# Side-chain replacements in a nanobody designed against an Lrp/AsnC family regulator

The starting design was a 126-residue nanobody (VHH) modelled against a strand and a neighbouring helix of an Lrp/AsnC family transcriptional regulator from an unclassified Novosphingobium. The target sequence may represent one domain of that protein.

Target sequence: MARHKRLEKLGVITGYRTEIALALIRPSIRVMIEMRLARHSTDDFRHLEMLLREDNRVLEAAEISGKMDYYASLCLRDMNELRDFIDNLTGKAPVIEAVNSFVVLHMAKSPIVPPLE

Starting design: QVQLQESGGGLVMTGGSLRLSCAVSGRSIELFSFAWFRQAPGKEREFVSGMDPLFDKTYSADSVKDRFTISRDKTKNTVYLQMNSLKPEDTAVYYCAAINQFSSNTLKDPRDYDYWGQGTQVTVSS

A model of the two together, with the target as the first chain:
Amino acid sequence: MARHKRLEKLGVITGYRTEIALALIRPSIRVMIEMRLARHSTDDFRHLEMLLREDNRVLEAAEISGKMDYYASLCLRDMNELRDFIDNLTGKAPVIEAVNSFVVLHMAKSPIVPPLE
Amino acid sequence: QVQLQESGGGLVMTGGSLRLSCAVSGRSIELFSFAWFRQAPGKEREFVSGMDPLFDKTYSADSVKDRFTISRDKTKNTVYLQMNSLKPEDTAVYYCAAINQFSSNTLKDPRDYDYWGQGTQVTVSS
Repeated sequence: MARHKRLEKLGVITGYRTEIALALIRPSIRVMIEMRLARHSTDDFRHLEMLLREDNRVLEAAEISGKMDYYASLCLRDMNELRDFIDNLTGKAPVIEAVNSFVVLHMAKSPIVPPLE
Repeated sequence: QVQLQESGGGLVMTGGSLRLSCAVSGRSIELFSFAWFRQAPGKEREFVSGMDPLFDKTYSADSVKDRFTISRDKTKNTVYLQMNSLKPEDTAVYYCAAINQFSSNTLKDPRDYDYWGQGTQVTVSS
């Protein structure tokens, strides 16, 4: 208990999380999306980031290098929800000019914290 | 693993119709975008028609627009190409292709696709 609070004060521990096996509770799909924006203004990125941050179905989101500008990892119920997610997101952020979606066929390794050594 | 098998090719007279089938095994067709390509002797493989079920979108090459229609049947796990008003220049080997990707853009380059069938011959005679 006291050791965890010291690490939190030093910024080494940034939070706690519990993993839930959603497949044991209900059917779900994991989807990765990448997006290209028509414009690259600070306000457009901030708006997109807010929309992604506020949606609990988004597990991870990041600006990326290359031909696409932004990446997000999703956990959704099915393909109908994916369609609805994309329609809603592009409706709220019309700066999104292109979307690629990749349904995870098999999860070989779950996200981990990078090694400290 | 995804496997694609085309069928329904054959000999048909000019003005006739054929329906090609692409049977998909190993995975549900709901996870993929699909396209048909064709290759005539001595020519490069060219795009015919494609579909992206996530964006509810189908698209076709100008040369076959309004004559060819791509579709799917989820219960049979099969993709189709309905070819109407066939012309001798439609003579080619037709290939079904798939990729585990959905895009708001059209995917017309053969290099966009990871999975391919072996092809089915369509011959249109005068």

All structures were computed, and each effect on binding was judged from a predicted interface rather than measured. Residues were numbered sequentially along each chain, without an antibody numbering scheme.

CDR3 lay along the target strand, with backbone hydrogen bonds joining binder F102 to target S101 and binder S104 to target V99. Binder F102 also rested against target M79, binder Q101 met target F102, and binder S103 hydrogen-bonded to target N100. Further along, binder L31 touched target V103, while binder R27 and N100 reached the target loop residue L105.

CDR2 covered the helix. Binder L54 sat against target L82 and R83, binder F55 against target I86 and V99, and the backbones of binder P53 and L54 hydrogen-bonded to target R83.

## 1. F to K at position 102

Binding to the target, given F to K at position 102 in CDR3, was predicted to drop sharply. The phenylalanine had lain against target M79 and S101 while its backbone paired with the strand. With lysine, the binder could not be placed reliably, possibly because a charge is costly to bury beside a methionine. The starting design remained the running best.

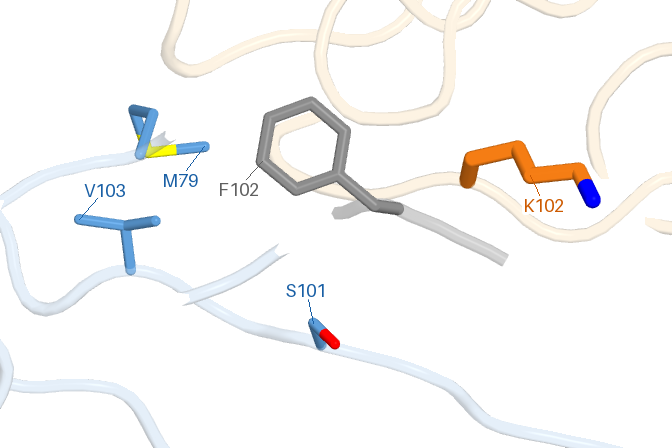
F (gray) to K (orange) at binder position 102, with the variant laid onto the earlier design's pose and target M79, S101 and V103 in blue. Each close-up shows one of several predicted models, with close polar atoms joined by dashes; some don't hold up in repeat predictions, and the text doesn't count them.

## 2. F to H at position 102

The replacement of F to H at position 102 had essentially no effect on predicted binding. Histidine kept the backbone pairing with target S101 and added a side-chain hydrogen bond to it, but gave up target M79. Elsewhere, binder N100 left target L105, and binder R72 came near the similarly charged target R83. These gains and losses may have cancelled, and the replacement was not kept.

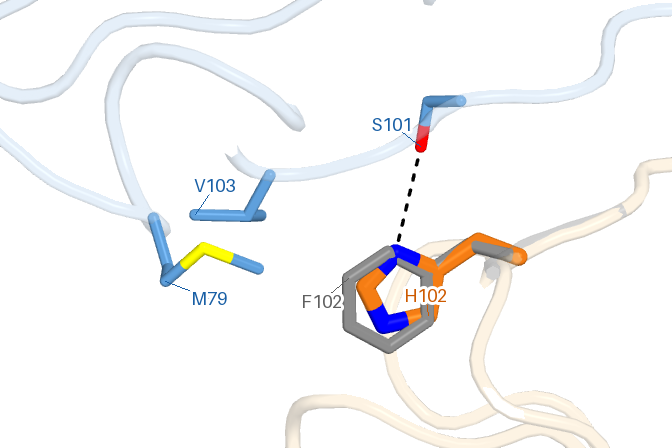
F to H at binder position 102, with target M79, S101 and V103.

## 3. L to T at position 54

For L to T at position 54 in CDR2, the computational call was far worse. Leucine had nestled against target L82 and R83, its backbone hydrogen-bonded to the arginine, whereas the variant had no dependable binding arrangement. Threonine is shorter and more polar, and probably could not cover this nonpolar part of the helix. Leucine stayed.

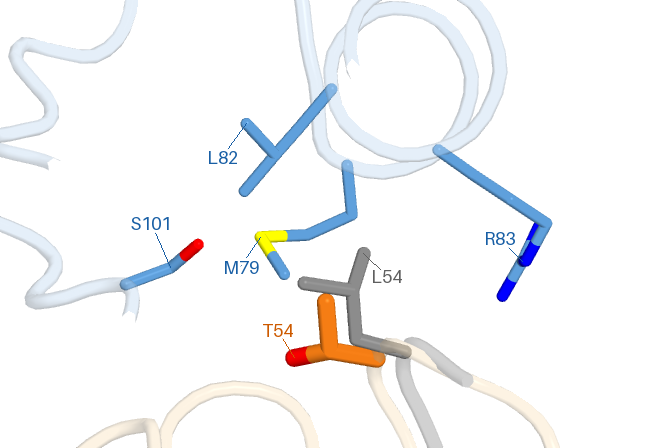
L to T at binder position 54, superimposed on the earlier design's pose, with target M79, L82, R83 and S101.

## 4. N to H at position 105

With N to H at position 105 in CDR3, the predicted binding outlook was neutral. Asparagine had only grazed target R36 and A98, and histidine settled more fully against A98. Closer contact with so small a side chain apparently added little, and the starting design remained the running best.

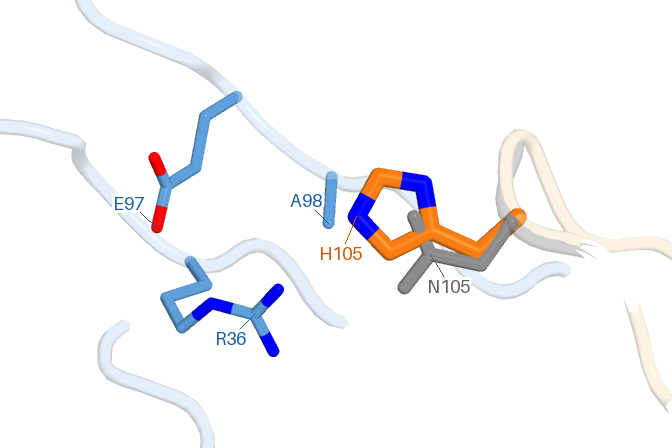
N to H at binder position 105, with target R36, E97 and A98.

## 5. S to T at position 104

Predicted binding rose with S to T at position 104 in CDR3. Like serine, threonine hydrogen-bonded to the backbone of target V99 through both its own backbone and its hydroxyl, and it also packed against that valine. Binder Q101 gained contact with target N100, while binder F55 lost target V99. The extra methyl group plausibly tightened the fit without disturbing the hydrogen bonds. This variant became the running best.

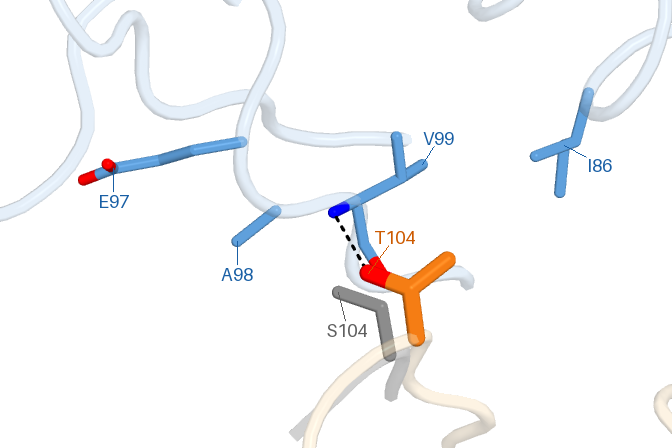
S to T at binder position 104, with target I86, E97, A98 and V99.

## 6. I to S at position 99

I to S at position 99 in CDR3 weakened predicted binding. Neither residue touched the target consistently, but other contacts shifted. Binder F32 reached target L105, binder N100 exchanged its contact with L105 for backbone pairing with target V103, and binder Q101 lost target N100. The isoleucine may therefore have supported the loop's shape from within, and it was retained.

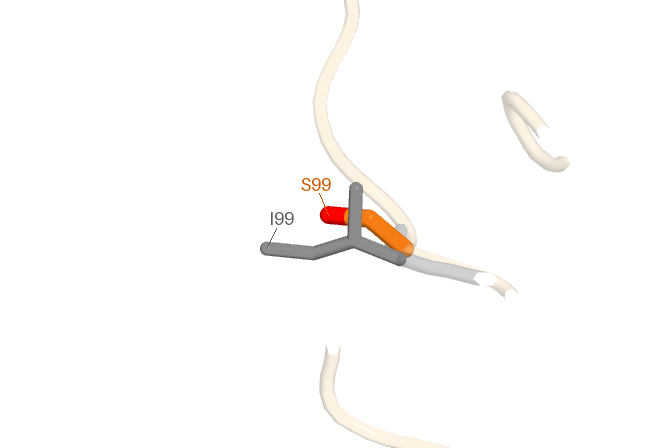
I to S at binder position 99, with no target residue close enough to be drawn.

## 7. F to I at position 55

For F to I at position 55 in CDR2, the prediction was far worse. In the running best, the ring lay against target R83 and I86, but isoleucine made no lasting contact with the target. The shorter, branched side chain presumably lacked the reach and flat face needed to lie across the helix. The replacement was discarded.

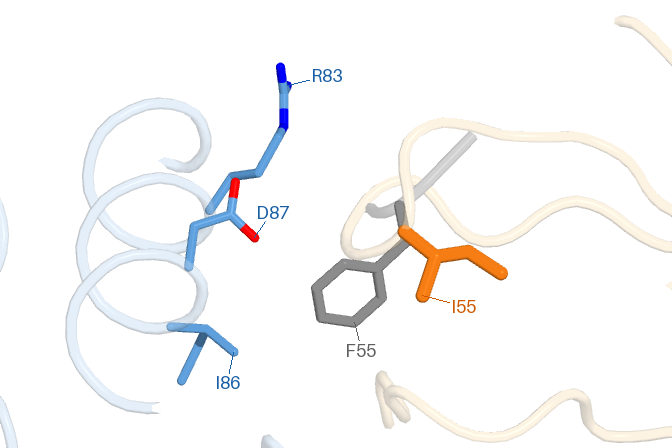
F to I at binder position 55, with target R83, I86 and D87.

## 8. N to W at position 100

N to W at position 100 in CDR3 gave a negative outlook for modelled binding. In the running best, this asparagine hydrogen-bonded to the backbone of target V103 and touched target L105. Tryptophan kept only the L105 contact, and neighbouring binder Q101 parted from target N100. The bulky, rigid ring may have displaced this stretch of the loop. The running best was unchanged.

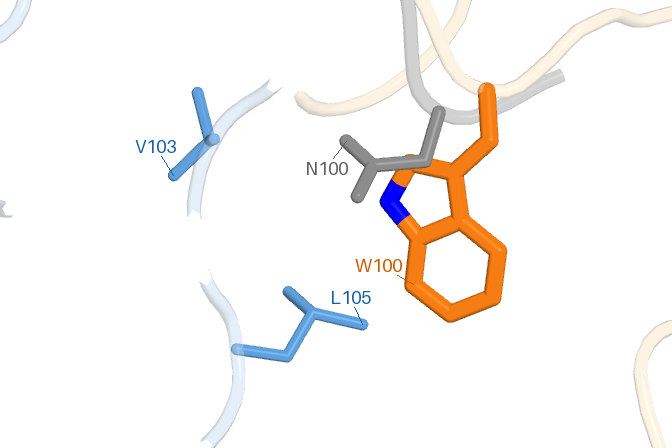
N to W at binder position 100, with target V103 and L105.

## 9. N to M at position 100

Given N to M at position 100, binding was predicted to rise. Methionine also kept target L105 and gave up the hydrogen bond to target V103, so losing that bond could not alone explain the tryptophan result. Here, however, binder Q101 stayed against target N100. A flexible nonpolar chain may have suited the leucine surface without disturbing its neighbours. The variant, carrying M100 and T104, became the running best.

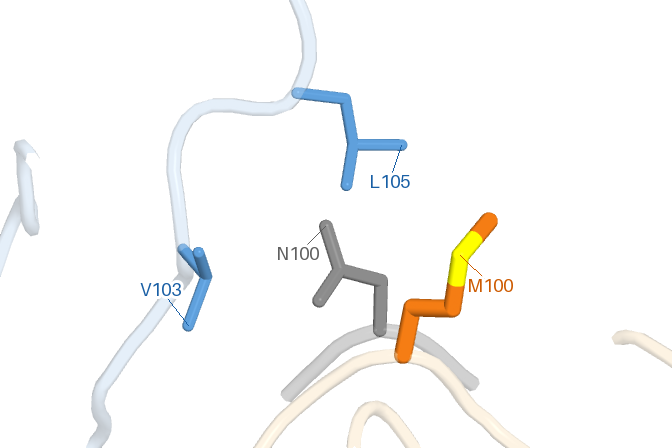
N to M at binder position 100, with target V103 and L105.

## 10. L to E at position 54

L to E at position 54 greatly weakened predicted binding. Leucine by now contacted target M79 as well as L82 and R83, and the glutamate variant yielded no trustworthy placement. Although glutamate can pair with arginine, this result and that for threonine suggested that the site chiefly needed nonpolar bulk. Leucine was again retained.

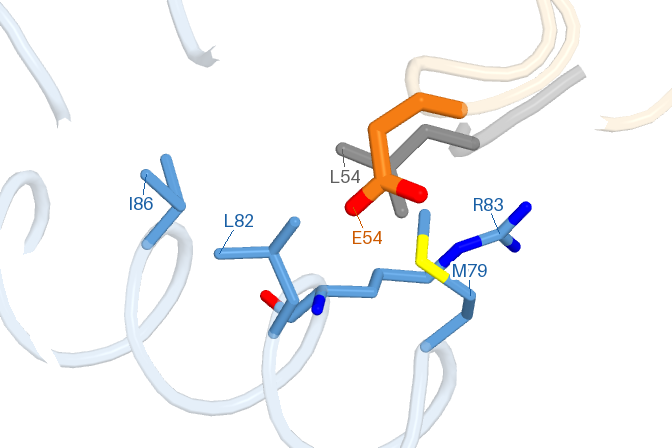
L to E at binder position 54, with target M79, L82, R83 and I86.

## 11. S to D at position 103

The computed verdict on S to D at position 103 in CDR3 was far worse. Serine had hydrogen-bonded to target N100, whereas aspartate merely touched it, and binder Q101 lost its contact with the same residue. Aspartate is larger, charged and normally unable to donate a side-chain hydrogen bond, any of which might have spoiled the fit. The replacement was not carried forward.

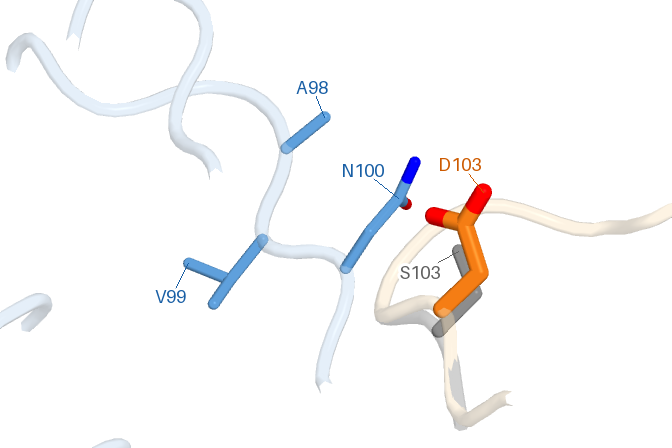
S to D at binder position 103, with target A98, V99 and N100.

## 12. T to M at position 104

With T to M at position 104, the predicted binding outlook was strongly negative. Methionine touched target A98 and V99 and preserved the backbone pairing, but had no hydroxyl to bond to the V99 backbone. Binder F55 also lost target R83, and binder Q101 lost target N100. The position appeared to need a small hydroxyl-bearing residue, as serine and threonine both are. Threonine stayed.

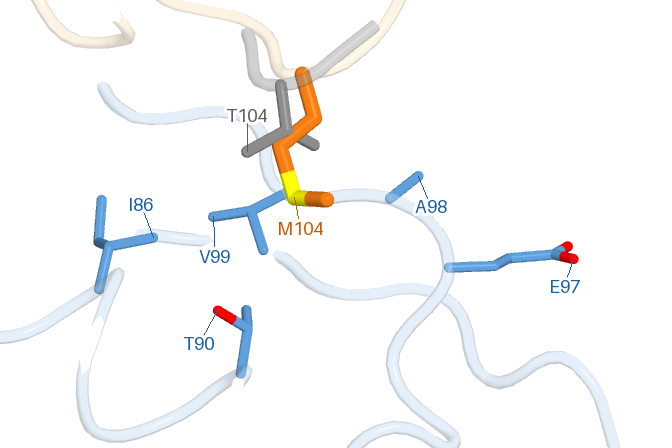
T to M at binder position 104, with target I86, T90, E97, A98 and V99.

## 13. Q to L at position 101

Predicted binding stayed about level with Q to L at position 101 in CDR3. Leucine lay against target N100 and F102 as glutamine had, although the backbone of binder L54 lost its hydrogen bond to target R83. The glutamine amide thus seemed dispensable, but a nonpolar substitute offered no clear advantage and was not adopted.

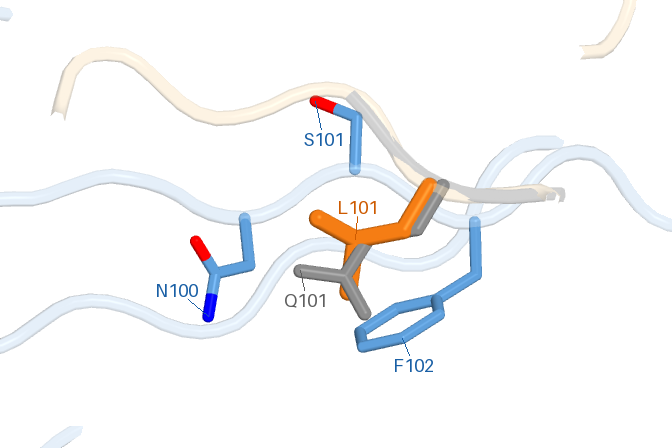
Q to L at binder position 101, with target N100, S101 and F102.

## 14. Q to R at position 101

Q to R at position 101 was predicted to weaken binding. Arginine also touched target N100 and F102, so the contacts did not explain the decline. Its charge or length may have been less suitable than those of glutamine and leucine. The running best kept glutamine.

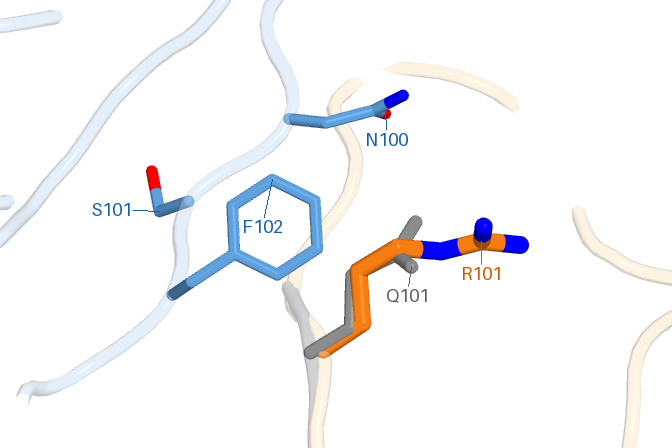
Q to R at binder position 101, with target N100, S101 and F102.

## 15. F to L at position 102

For F to L at position 102, the computational call was better. Leucine maintained the backbone pairing and packing with target S101 but no longer reached target M79. Binder F55 gained target D87, while binder M100 lost target L105 and binder L54 lost its backbone hydrogen bond to target R83.

These mixed changes did not clearly account for the improvement. Considered alongside lysine and histidine, leucine suggested that the site preferred an uncharged side chain, and that a compact aliphatic one fitted more easily than a ring. The variant, carrying M100, L102 and T104, became the running best.

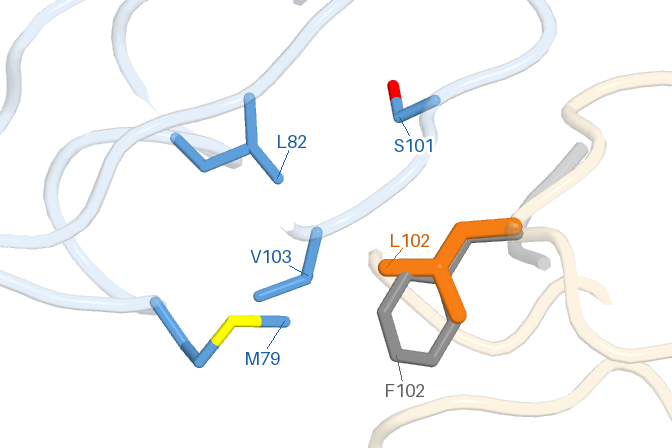
F to L at binder position 102, with target M79, L82, S101 and V103.

## 16. R to F at position 27

R to F at position 27 in CDR1 left the modelled binding outlook about neutral. Arginine had only brushed target L105, and phenylalanine made fuller contact. However, binder L31 lost that same leucine, and binder T104 lost its packing against target V99. The new contact seemed to substitute for existing ones, and the replacement was not kept.

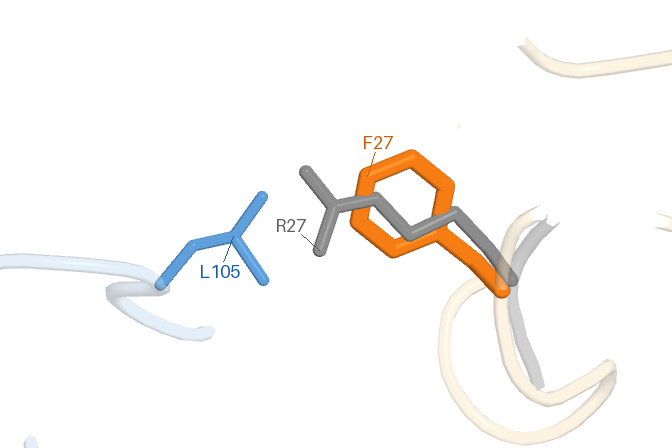
R to F at binder position 27, with target L105.

## 17. N to I at position 105

Binding, given N to I at position 105, was expected to stay roughly level. Asparagine already rested against target A98 in the running best, and isoleucine did the same. As with histidine, the nature of the side chain appeared to matter little here. The running best stood.

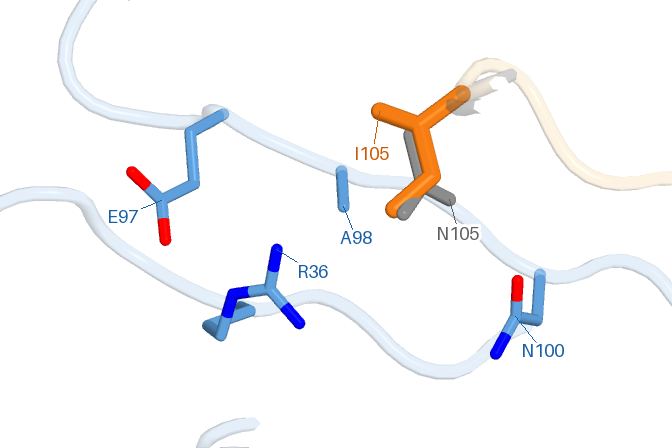
N to I at binder position 105, with target R36, E97, A98 and N100.

## The final design and what the target favored

The best design overall combined S to T at position 104, N to M at position 100 and F to L at position 102. Its predicted binding was far better than that of the starting design, and its interface was modelled with confidence.

Final design: QVQLQESGGGLVMTGGSLRLSCAVSGRSIELFSFAWFRQAPGKEREFVSGMDPLFDKTYSADSVKDRFTISRDKTKNTVYLQMNSLKPEDTAVYYCAAIMQLSTNTLKDPRDYDYWGQGTQVTVSS

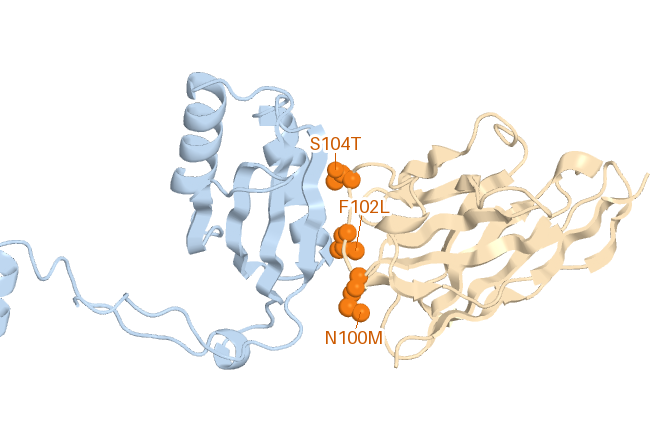
The whole final complex, with the target in pale blue, the binder in pale orange and the side chains that differ from the start as orange spheres.

Along the target strand, the predictions favored backbone pairing of binder positions 102 and 104 with target S101 and V99, supported by modestly sized side chains. Of those tried, leucine did best at 102, serine at 103 supplied a hydrogen bond to target N100, and threonine at 104 combined a hydroxyl bond with packing on target V99. Against the helix, they favored substantial nonpolar residues: leucine at binder position 54 beside target L82, and phenylalanine at 55 across target R83, I86 and D87.

Around this core, the predictions preferred isoleucine at binder position 99 and methionine at 100, although neither contacted the target steadily in the final model, together with an uncharged residue at 101. Added packing at binder positions 27 and 105 brought no clear benefit. The computed results argued against introducing charge at binder positions 54, 101, 102 and 103, shortening the side chains at 54, 55 and 99, placing a bulky ring at 100, or exchanging the small hydroxyl-bearing residue at 104 for a long nonpolar one.